# Editing a minibinder against a putative acetyltransferase

The target is a putative acetyltransferase from Moritella viscosa, possibly a single domain of it.

Target sequence: MNIDIRKAESSGYASQLTQENMKVYYKARNLTWDPALFTANWHVFENKEVYFNAKRVGVLRLSFGDSNCYIRDVQIEPEYQGLGIGKQCLSYIVEYANMRNDIWIKLRVFAENPASNLYCRFGFKVLTESNGLIEMGLELNATSVHLSVFPSPPAL

Starting binder: MKLADFYKQLDPKEQEVFLPFYEIYKRKKGKDKGLSMDDVTIEEFDKFFEQYNFDFLEIFESIRNK

The predicted pose of the binder on its target:
């Protein structure tokens, strides 16, 4: 089963899901969830919703600059975690970043967050550790080699 | 460079995007009375938002390229 990625029309779902999934990490680091910051970021990020079997199950939020694609949020509802949806989101992002001709996909993740293992298994490498966060990156070289592993459709 | 000088270089659309982040910065520092954009460097401002996974200067460059 494939995921379906749709533009998010409003921030309410994403705000609540992100707050719930991240609250333990914020508490551990003495950071407070800030609705105003989420709203401000909403207006400058590309915001998408993740559907699985016609049900909204997650949020995907990106930003771009200097040939980088930044993953700002990949949030999946807890009952849908562990089903490979996160990996499919990363595959979507790689394809999207390649279509934009970005050179890197980058993100920050708390080391204690299990998602760091997903990123590592997907091929992200640790770039730096700073301020209690690890920065990870996936270099998108001339990715025509990666595109060649997908079968082309028969004749146009 | 001070935040005041950075702000003056922004066009009106960029200023509109910037101001909510400045108000958030003031509130989180607990200094919204008396804090001036002349009291903060753009480097301090940008660094503050890194802990929230937000690269302020990089995002503004993205806006300018649209």
């Amino acid at each position: 089963m494939n995921i379906d990625i749709r533009k998010a029309e409003s921030s309410g779902y994403a705000s609540q899901l992100t707050q719930e999934n991240m609250k333990v990490y914020y508490k551990a680091r003495n950071l407070t969830w800030d609705p105003a910051l989420f709203t401000a970021n909403w207006h400058v990020f590309e915001n998408k919703e993740v559907y699985f079997n016609a049900k909204r199950v997650g949020v995907l939020r990106l930003s771009f600059g200097d040939s980088n694609c930044y993953i700002r949020d990949v949030q999946i509802e807890p009952e849908y975690q562990g089903l490979g949806i996160g990996k499919q989101c990363l595959s979507y992002i790689v394809e999207y970043a390649n279509m934009r001709n970005d050179i890197w996909i980058k993100l920050r993740v708390f080391a204690e967050n299990p998602a760091s293992n997903l990123y590592c298994r997907f091929g992200f490498k640790v770039l730096t550790e700073s301020n209690g966060l690890i920065e990870m990156g996936l270099e998108l070289n001339a990715t025509s080699v990666h595109l060649s592993v997908f079968p082309s459709p028969p004749a146009l | 460079m001070k935040l005041a000088d950075f702000y003056k270089q922004l066009d009106p659309k960029e200023q509109e995007v910037f101001l909510p982040f400045y108000e958030i910065y003031k509130r989180k520092k607990g200094k919204d009375k008396g804090l001036s954009m002349d009291d903060v460097t753009i480097e301090e401002f940008d660094k503050f938002f890194e802990q929230y996974n937000f690269d302020f200067l990089e995002i503004f460059e993205s806006i300018r390229n649209k």

The structures and binding effects described here, however plausible, are computed rather than measured.

## Step 1: Y52S, E58G and S62I

My read on Y52S with E58G and S62I is a predicted loss in affinity. In the starting design, our first parent, Y52 in helix 3 rests against target L31 and L37. Binder E58 in helix 4 lies against target G65 and Y70 and forms a salt bridge with R72, while binder S62 only grazes target F64.

The variant cannot be placed reliably on the target. Stripping away an aromatic ring and a charged side chain is a plausible cause, and the parent stays.

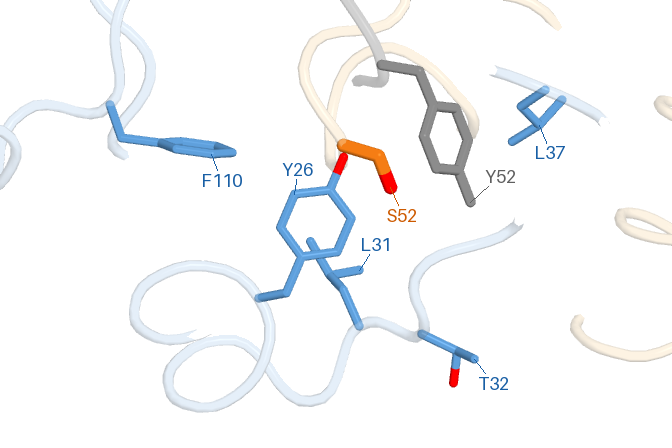
Y52S is shown with the old side chain in gray, the new one in orange and target Y26, L31 and L37 in blue. Dashes in these pictures mark polar contacts in a single prediction; some don't hold up in repeat predictions, and the text doesn't count them.

## Step 2: F21L, E50L and D55E

The F21L, E50L and D55E variant seems, in the prediction, to bind about as strongly as the parent. Binder F21 in helix 2 covers target L37, A40 and N41, whereas leucine reaches only A40, although binder I59 picks up N41. In the binder's loop, E55 preserves the salt bridges to target R72 and R108, and position 50 barely meets the target either way. Gains may offset losses here, and the edits are not kept.

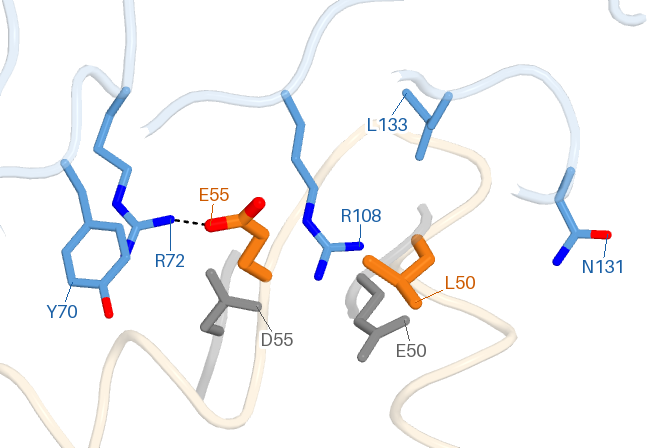
D55E and E50L are shown with target R72, R108, N131 and L133.

## Step 3: F49L and E58D

With F49L and E58D, the binder's predicted hold on the target is weaker. The parent's F49 sits against target L37, and its E58 reaches target Y70 and R72. Both replacements are smaller and may fall short of these partners, but there is no dependable model of the complex to check. We keep the parent.

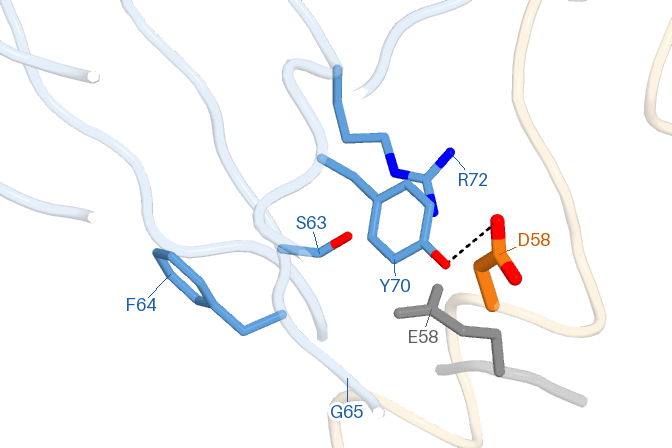
E58D is shown with target G65, Y70 and R72.

## Step 4: K47M and E58K

K47M with E58K leads to predicted affinity on a par with the parent's. Binder K47 hardly touches target N131, so methionine has little to lose. Binder K58 gives up the salt bridge to target R72 but still leans on Y70. Elsewhere, binder E50 meets target L133, and the backbone of binder Y52 hydrogen-bonds to target Y26.

Tolerance of a charge reversal suggests that length may matter as much as charge at position 58. The parent is unchanged.

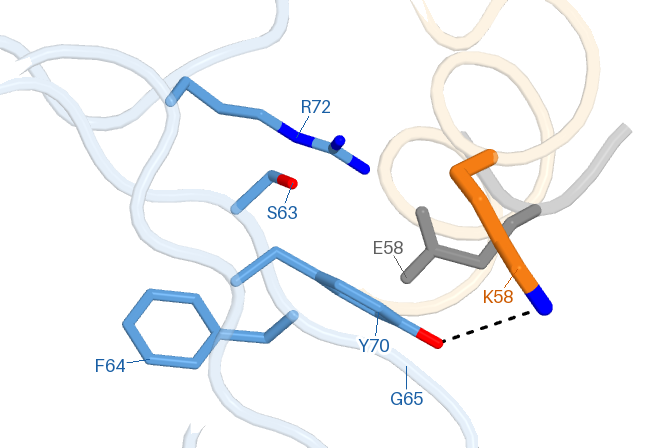
E58K is shown with target G65, Y70 and R72.

## Step 5: I24M, Y52F and N53V

For I24M, Y52F and N53V, predicted affinity falls far below the parent's. Binder I24 originally touches target A36 and L37, and binder N53 hydrogen-bonds to target R72 through both backbone and side chain. Valine cannot make that side-chain bond, and F52 lacks tyrosine's hydroxyl. With no trustworthy pose, the blame cannot be divided, and all three edits are dropped.

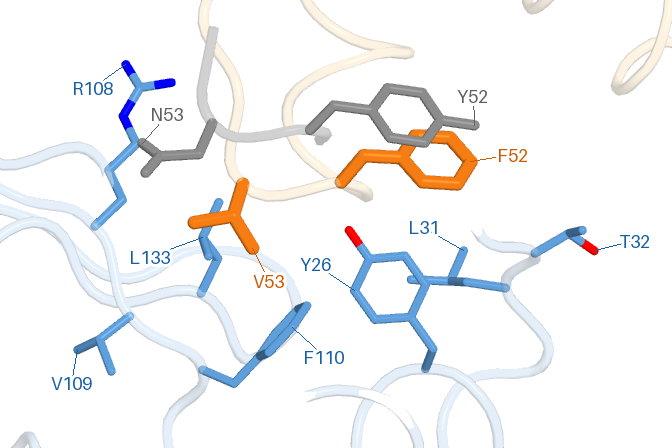
N53V and Y52F are shown with target Y26, L31, R108 and F110.

## Step 6: F21W, F54R and D55E

I read F21W, F54R and D55E as a large predicted loss. The parent's loop residue F54 lies against target N41, V44 and F45. Arginine would bring a charge to this mostly nonpolar patch, and tryptophan at binder position 21 may crowd the target helix. D55E was tolerated in step 2, making the other two likelier culprits, though the variant has no clear binding mode. The parent stays.

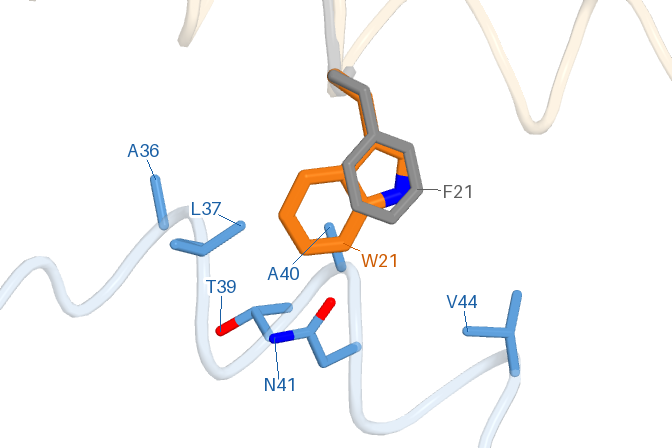
F21W is shown with target L37, A40, N41 and V44, with the variant laid onto the parent's pose.

## Step 7: I24V, E43D and F54V

It seems from the prediction that the I24V, E43D and F54V variant binds more strongly than the parent. Binder V24 keeps target A36 and L37, while position 54 moves from target N41, V44 and F45 to L37. Binder position 43 makes no lasting contact in either form.

Binder V17 and P20 now reach target V44 and A40, respectively, and binder K28 trades its salt bridge with target D34 for a hydrogen bond to the backbone of T32. Smaller side chains may let the binder settle differently. All three edits enter the new parent.

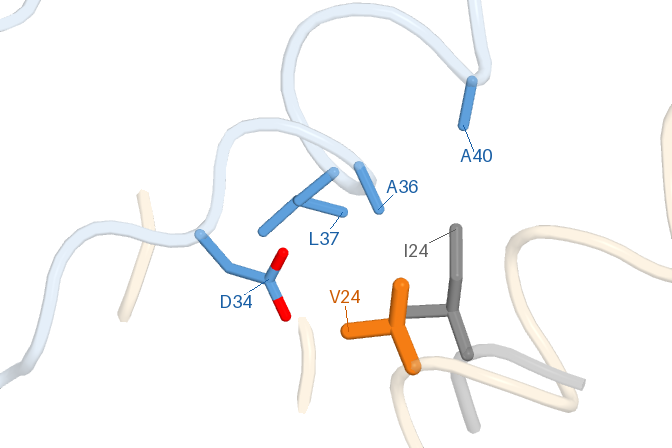
I24V is shown with target D34, A36, L37 and A40.

## Step 8: K28L

In the K28L variant, the binder's modelled hold is stronger. Leucine, in helix 2, gives up lysine's hydrogen bond but nestles against target T32 and D34, and binder F21 gains contact with target N41.

This edit comes alone, so it earns the credit and is carried forward. Lysine had already lost its salt bridge, and a compact nonpolar side chain probably covers this spot without the cost of pulling water away from a charge.

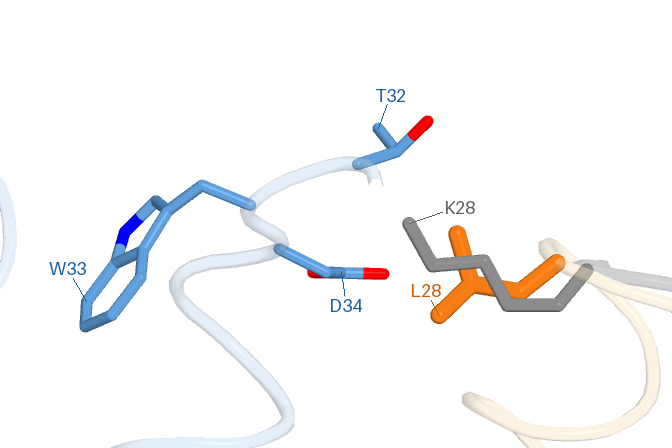
K28L is shown with target T32, W33 and D34.

## Step 9: V24Y and Y52I

V24Y with Y52I brings a large predicted loss of affinity. Binder Y24 leaves target A36 and reaches D34 and the backbone of T32. Binder Y52, which by now spans target Y26, L31 and L37, becomes an isoleucine touching only L31. Nearby, binder V17, P20 and F21 lose or change partners. The bulky ring may displace helix 2 while isoleucine underfills its site. Neither edit is kept.

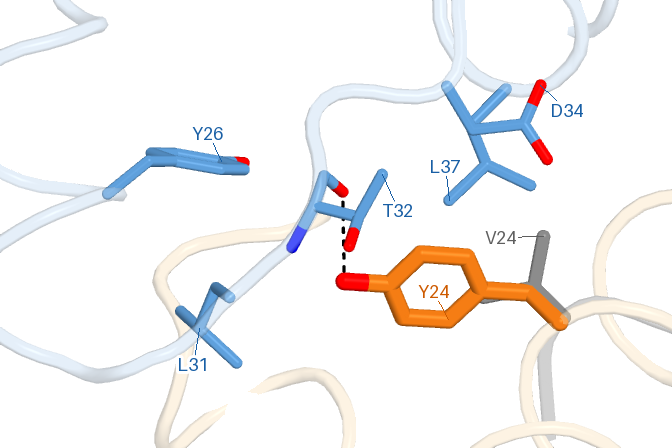
V24Y is shown with target T32, D34 and L37, with the parent laid onto the new pose.

## Step 10: R27V and E58Y

For R27V and E58Y, computed affinity drops sharply relative to the parent. Valine cannot replace the salt bridge from binder R27 to target D34, and a rigid ring may fit poorly where binder E58 meets target Y70. Both explanations are tentative because the variant's placement is uncertain. We stay with the parent.

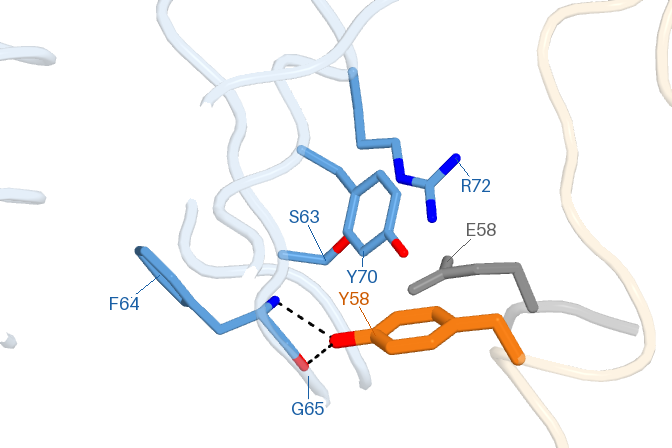
E58Y is shown with target G65, Y70 and R72.

## Step 11: V54N and D55N

My read on V54N with D55N is a predicted gain. Binder N54 retains the contact with target L37 and adds a hydrogen bond to N41, so a small amide appears to suit this partly polar site. Binder N55 rests on target R108 as aspartate did, and binder E58 gains a salt bridge to that arginine.

The pair is carried forward, even though binder V17, P20 and E50 lose their contacts with target V44, A40 and N131.

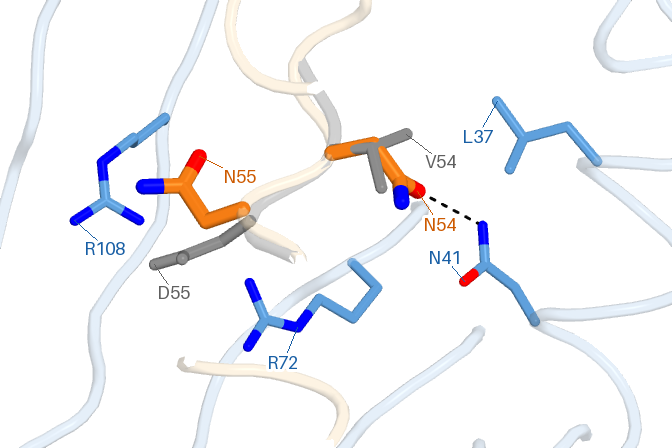
V54N and D55N are shown with target L37, N41, R72 and R108.

## Step 12: F21M, Y52D and E58D

With F21M, Y52D and E58D, the expected hold on the target is much weaker. The parent's F21 stretches across target L37, A40, N41 and V44, and its E58 pairs with target R72 and R108. Besides altering both, the variant puts a charge where binder Y52 meets the largely nonpolar target Y26, L31 and L37. Any of these changes could hurt, no reliable pose emerges, and the parent stays.

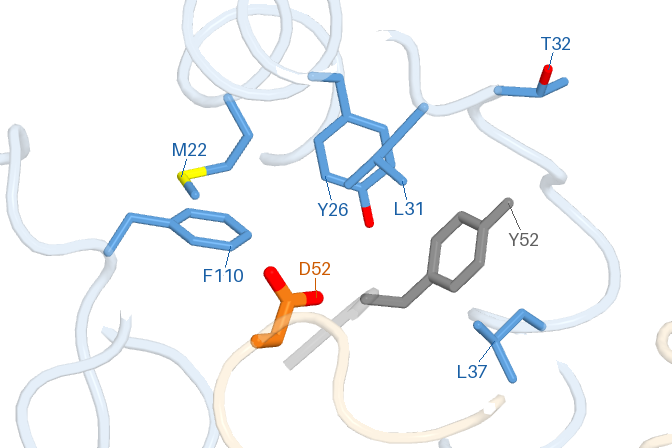
Y52D is shown with target Y26, L31 and L37, with the variant laid onto the parent's pose.

## Step 13: V24I and N65S

The V24I and N65S variant appears, as modelled, to bind less strongly than the parent. Binder I24 touches target A36 and L37 just as valine does, and position 65, near the binder's end, only brushes the target around D66 before and after. The contacts do not explain the loss, and the edits are discarded.

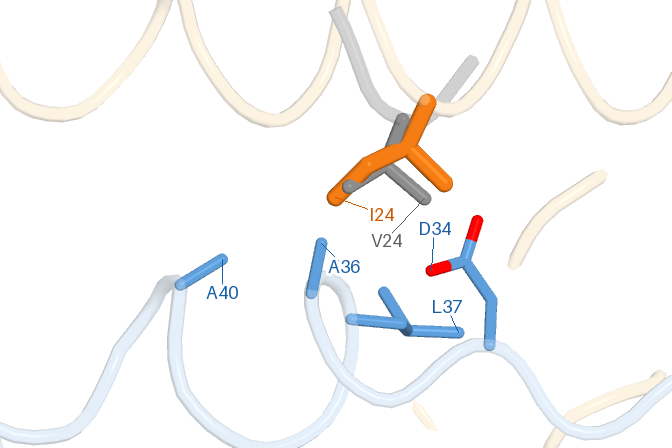
V24I is shown with target A36 and L37.

## Step 14: L28F and S62M

L28F with S62M gives a steep predicted loss. Binder F28 touches target D34 as well as T32, and binder M62 presses on target F64, G65 and Y70, where serine scarcely reached the surface. Meanwhile, binder N54 loses target L37. The added bulk may shift the binder out of its seat, a reminder that new contacts need not improve the fit. The parent is retained.

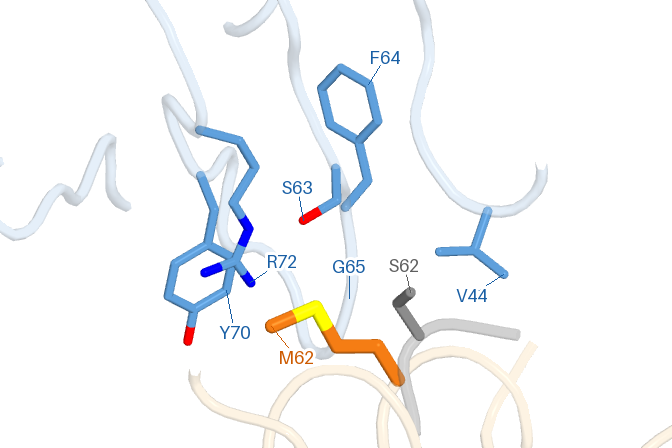
S62M is shown with target F64, G65 and Y70.

## Step 15: N54F and I59R

For N54F and I59R, predicted affinity falls a long way. Binder F54 cannot make asparagine's hydrogen bond to target N41. In helix 4, binder I59 lies against target V44, F45 and R72, whereas arginine abandons that packing, bonds to N41 and brings its positive charge close to R72. Repulsion and lost nonpolar contact probably contribute, and binder E58 also loses its salt bridge to target R108. Both edits are dropped.

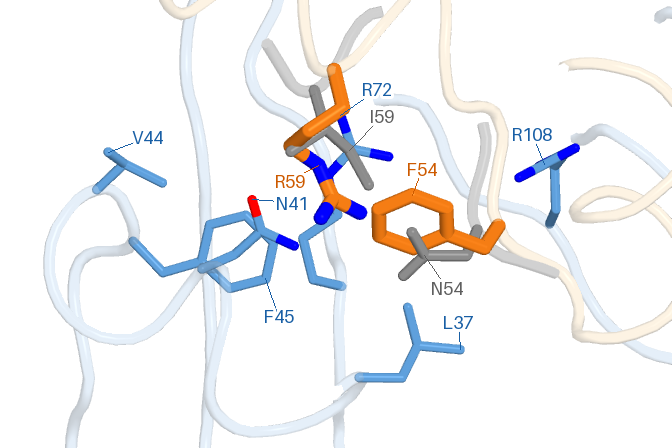
I59R and N54F are shown with target N41, V44, F45 and R72.

## Step 16: F21L and L28M

I read F21L with L28M as a large predicted loss. Binder L21 keeps only target A40 from the ring's broad footprint, and binder M28 touches target D34 instead of T32. F21L was part of a neutral variant in step 2, so either L28M does much of the damage or the ring's value depends on the residues around it. We keep the parent.

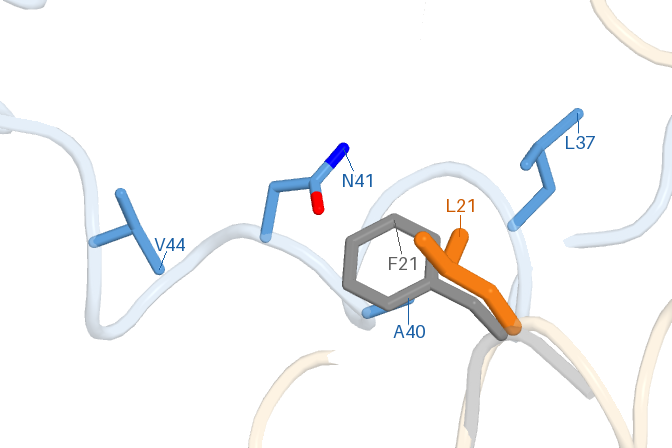
F21L is shown with target L37, A40, N41 and V44.

## Step 17: Y22V and I63V

It seems that the Y22V and I63V variant binds more strongly than the parent in the prediction. Binder position 22 has no stable contact with the target in either form, and binder V63 touches target V44 just as isoleucine did. The contacts leave this gain unexplained. Both edits pass into the new parent.

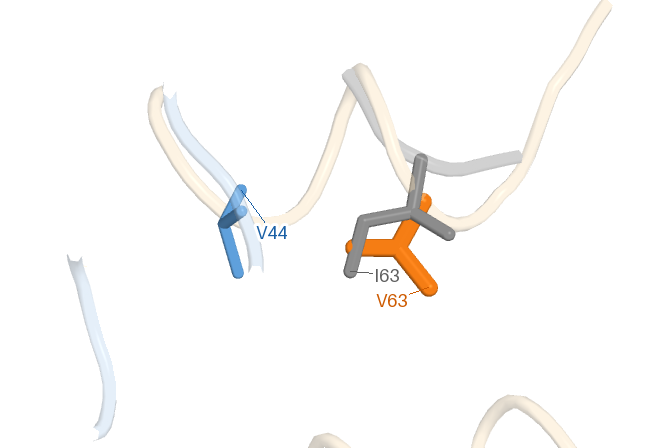
I63V is shown with target V44.

## Step 18: E58D and E61D

In the E58D and E61D variant, the predicted hold is weaker. Binder E58 lies against target Y70 and forms salt bridges with R72 and R108, while aspartate, one carbon shorter, only skims Y70 and R72. Binder I59 also loses target R72. Binder D61 escapes the like charge of target D34's fellow loop aspartate, D66, but that relief apparently fails to compensate. The parent stays.

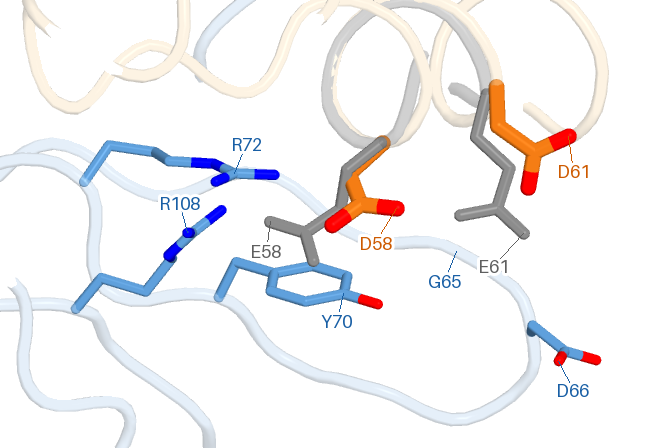
E58D and E61D are shown with target D66, Y70, R72 and R108.

## The resulting design

The best design comes from step 17 and is predicted to bind far better than the start. It carries Y22V, I24V, K28L, E43D, F54N (by way of valine), D55N and I63V.

Final binder: MKLADFYKQLDPKEQEVFLPFVEVYKRLKGKDKGLSMDDVTIDEFDKFFEQYNNNFLEIFESVRNK

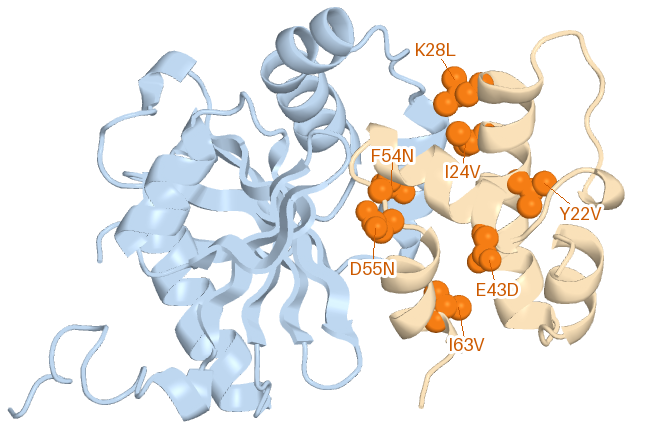
The final complex is shown with the target in pale blue, the binder in pale orange and the side chains that differ from the start as orange spheres.

## What this target wants from a binder

The predictions favor nonpolar cover along the target surface from L31 to F45. On the binder, that means aromatic F21 and Y52 supported by F49, a small valine at 24, leucine at 28, and aliphatic side chains at 59 and 63 against target V44. Only K28L was tested alone, so the other preferences are inferred from grouped edits and modelled contacts.

Among polar residues, the predictions favor binder R27 opposite target D34, and a loop of asparagines at 53 to 55 that meets target N41 and R108. Binder position 58 appears to need a long, flexible side chain. Glutamate reaches target Y70, R72 and R108, and lysine was tolerated in an early variant.

The predictions disfavor shortening binder residue 58, replacing Y52, placing arginine at 54 or 59, and adding bulk at 24, 28 or 62, even when that bulk makes new contacts.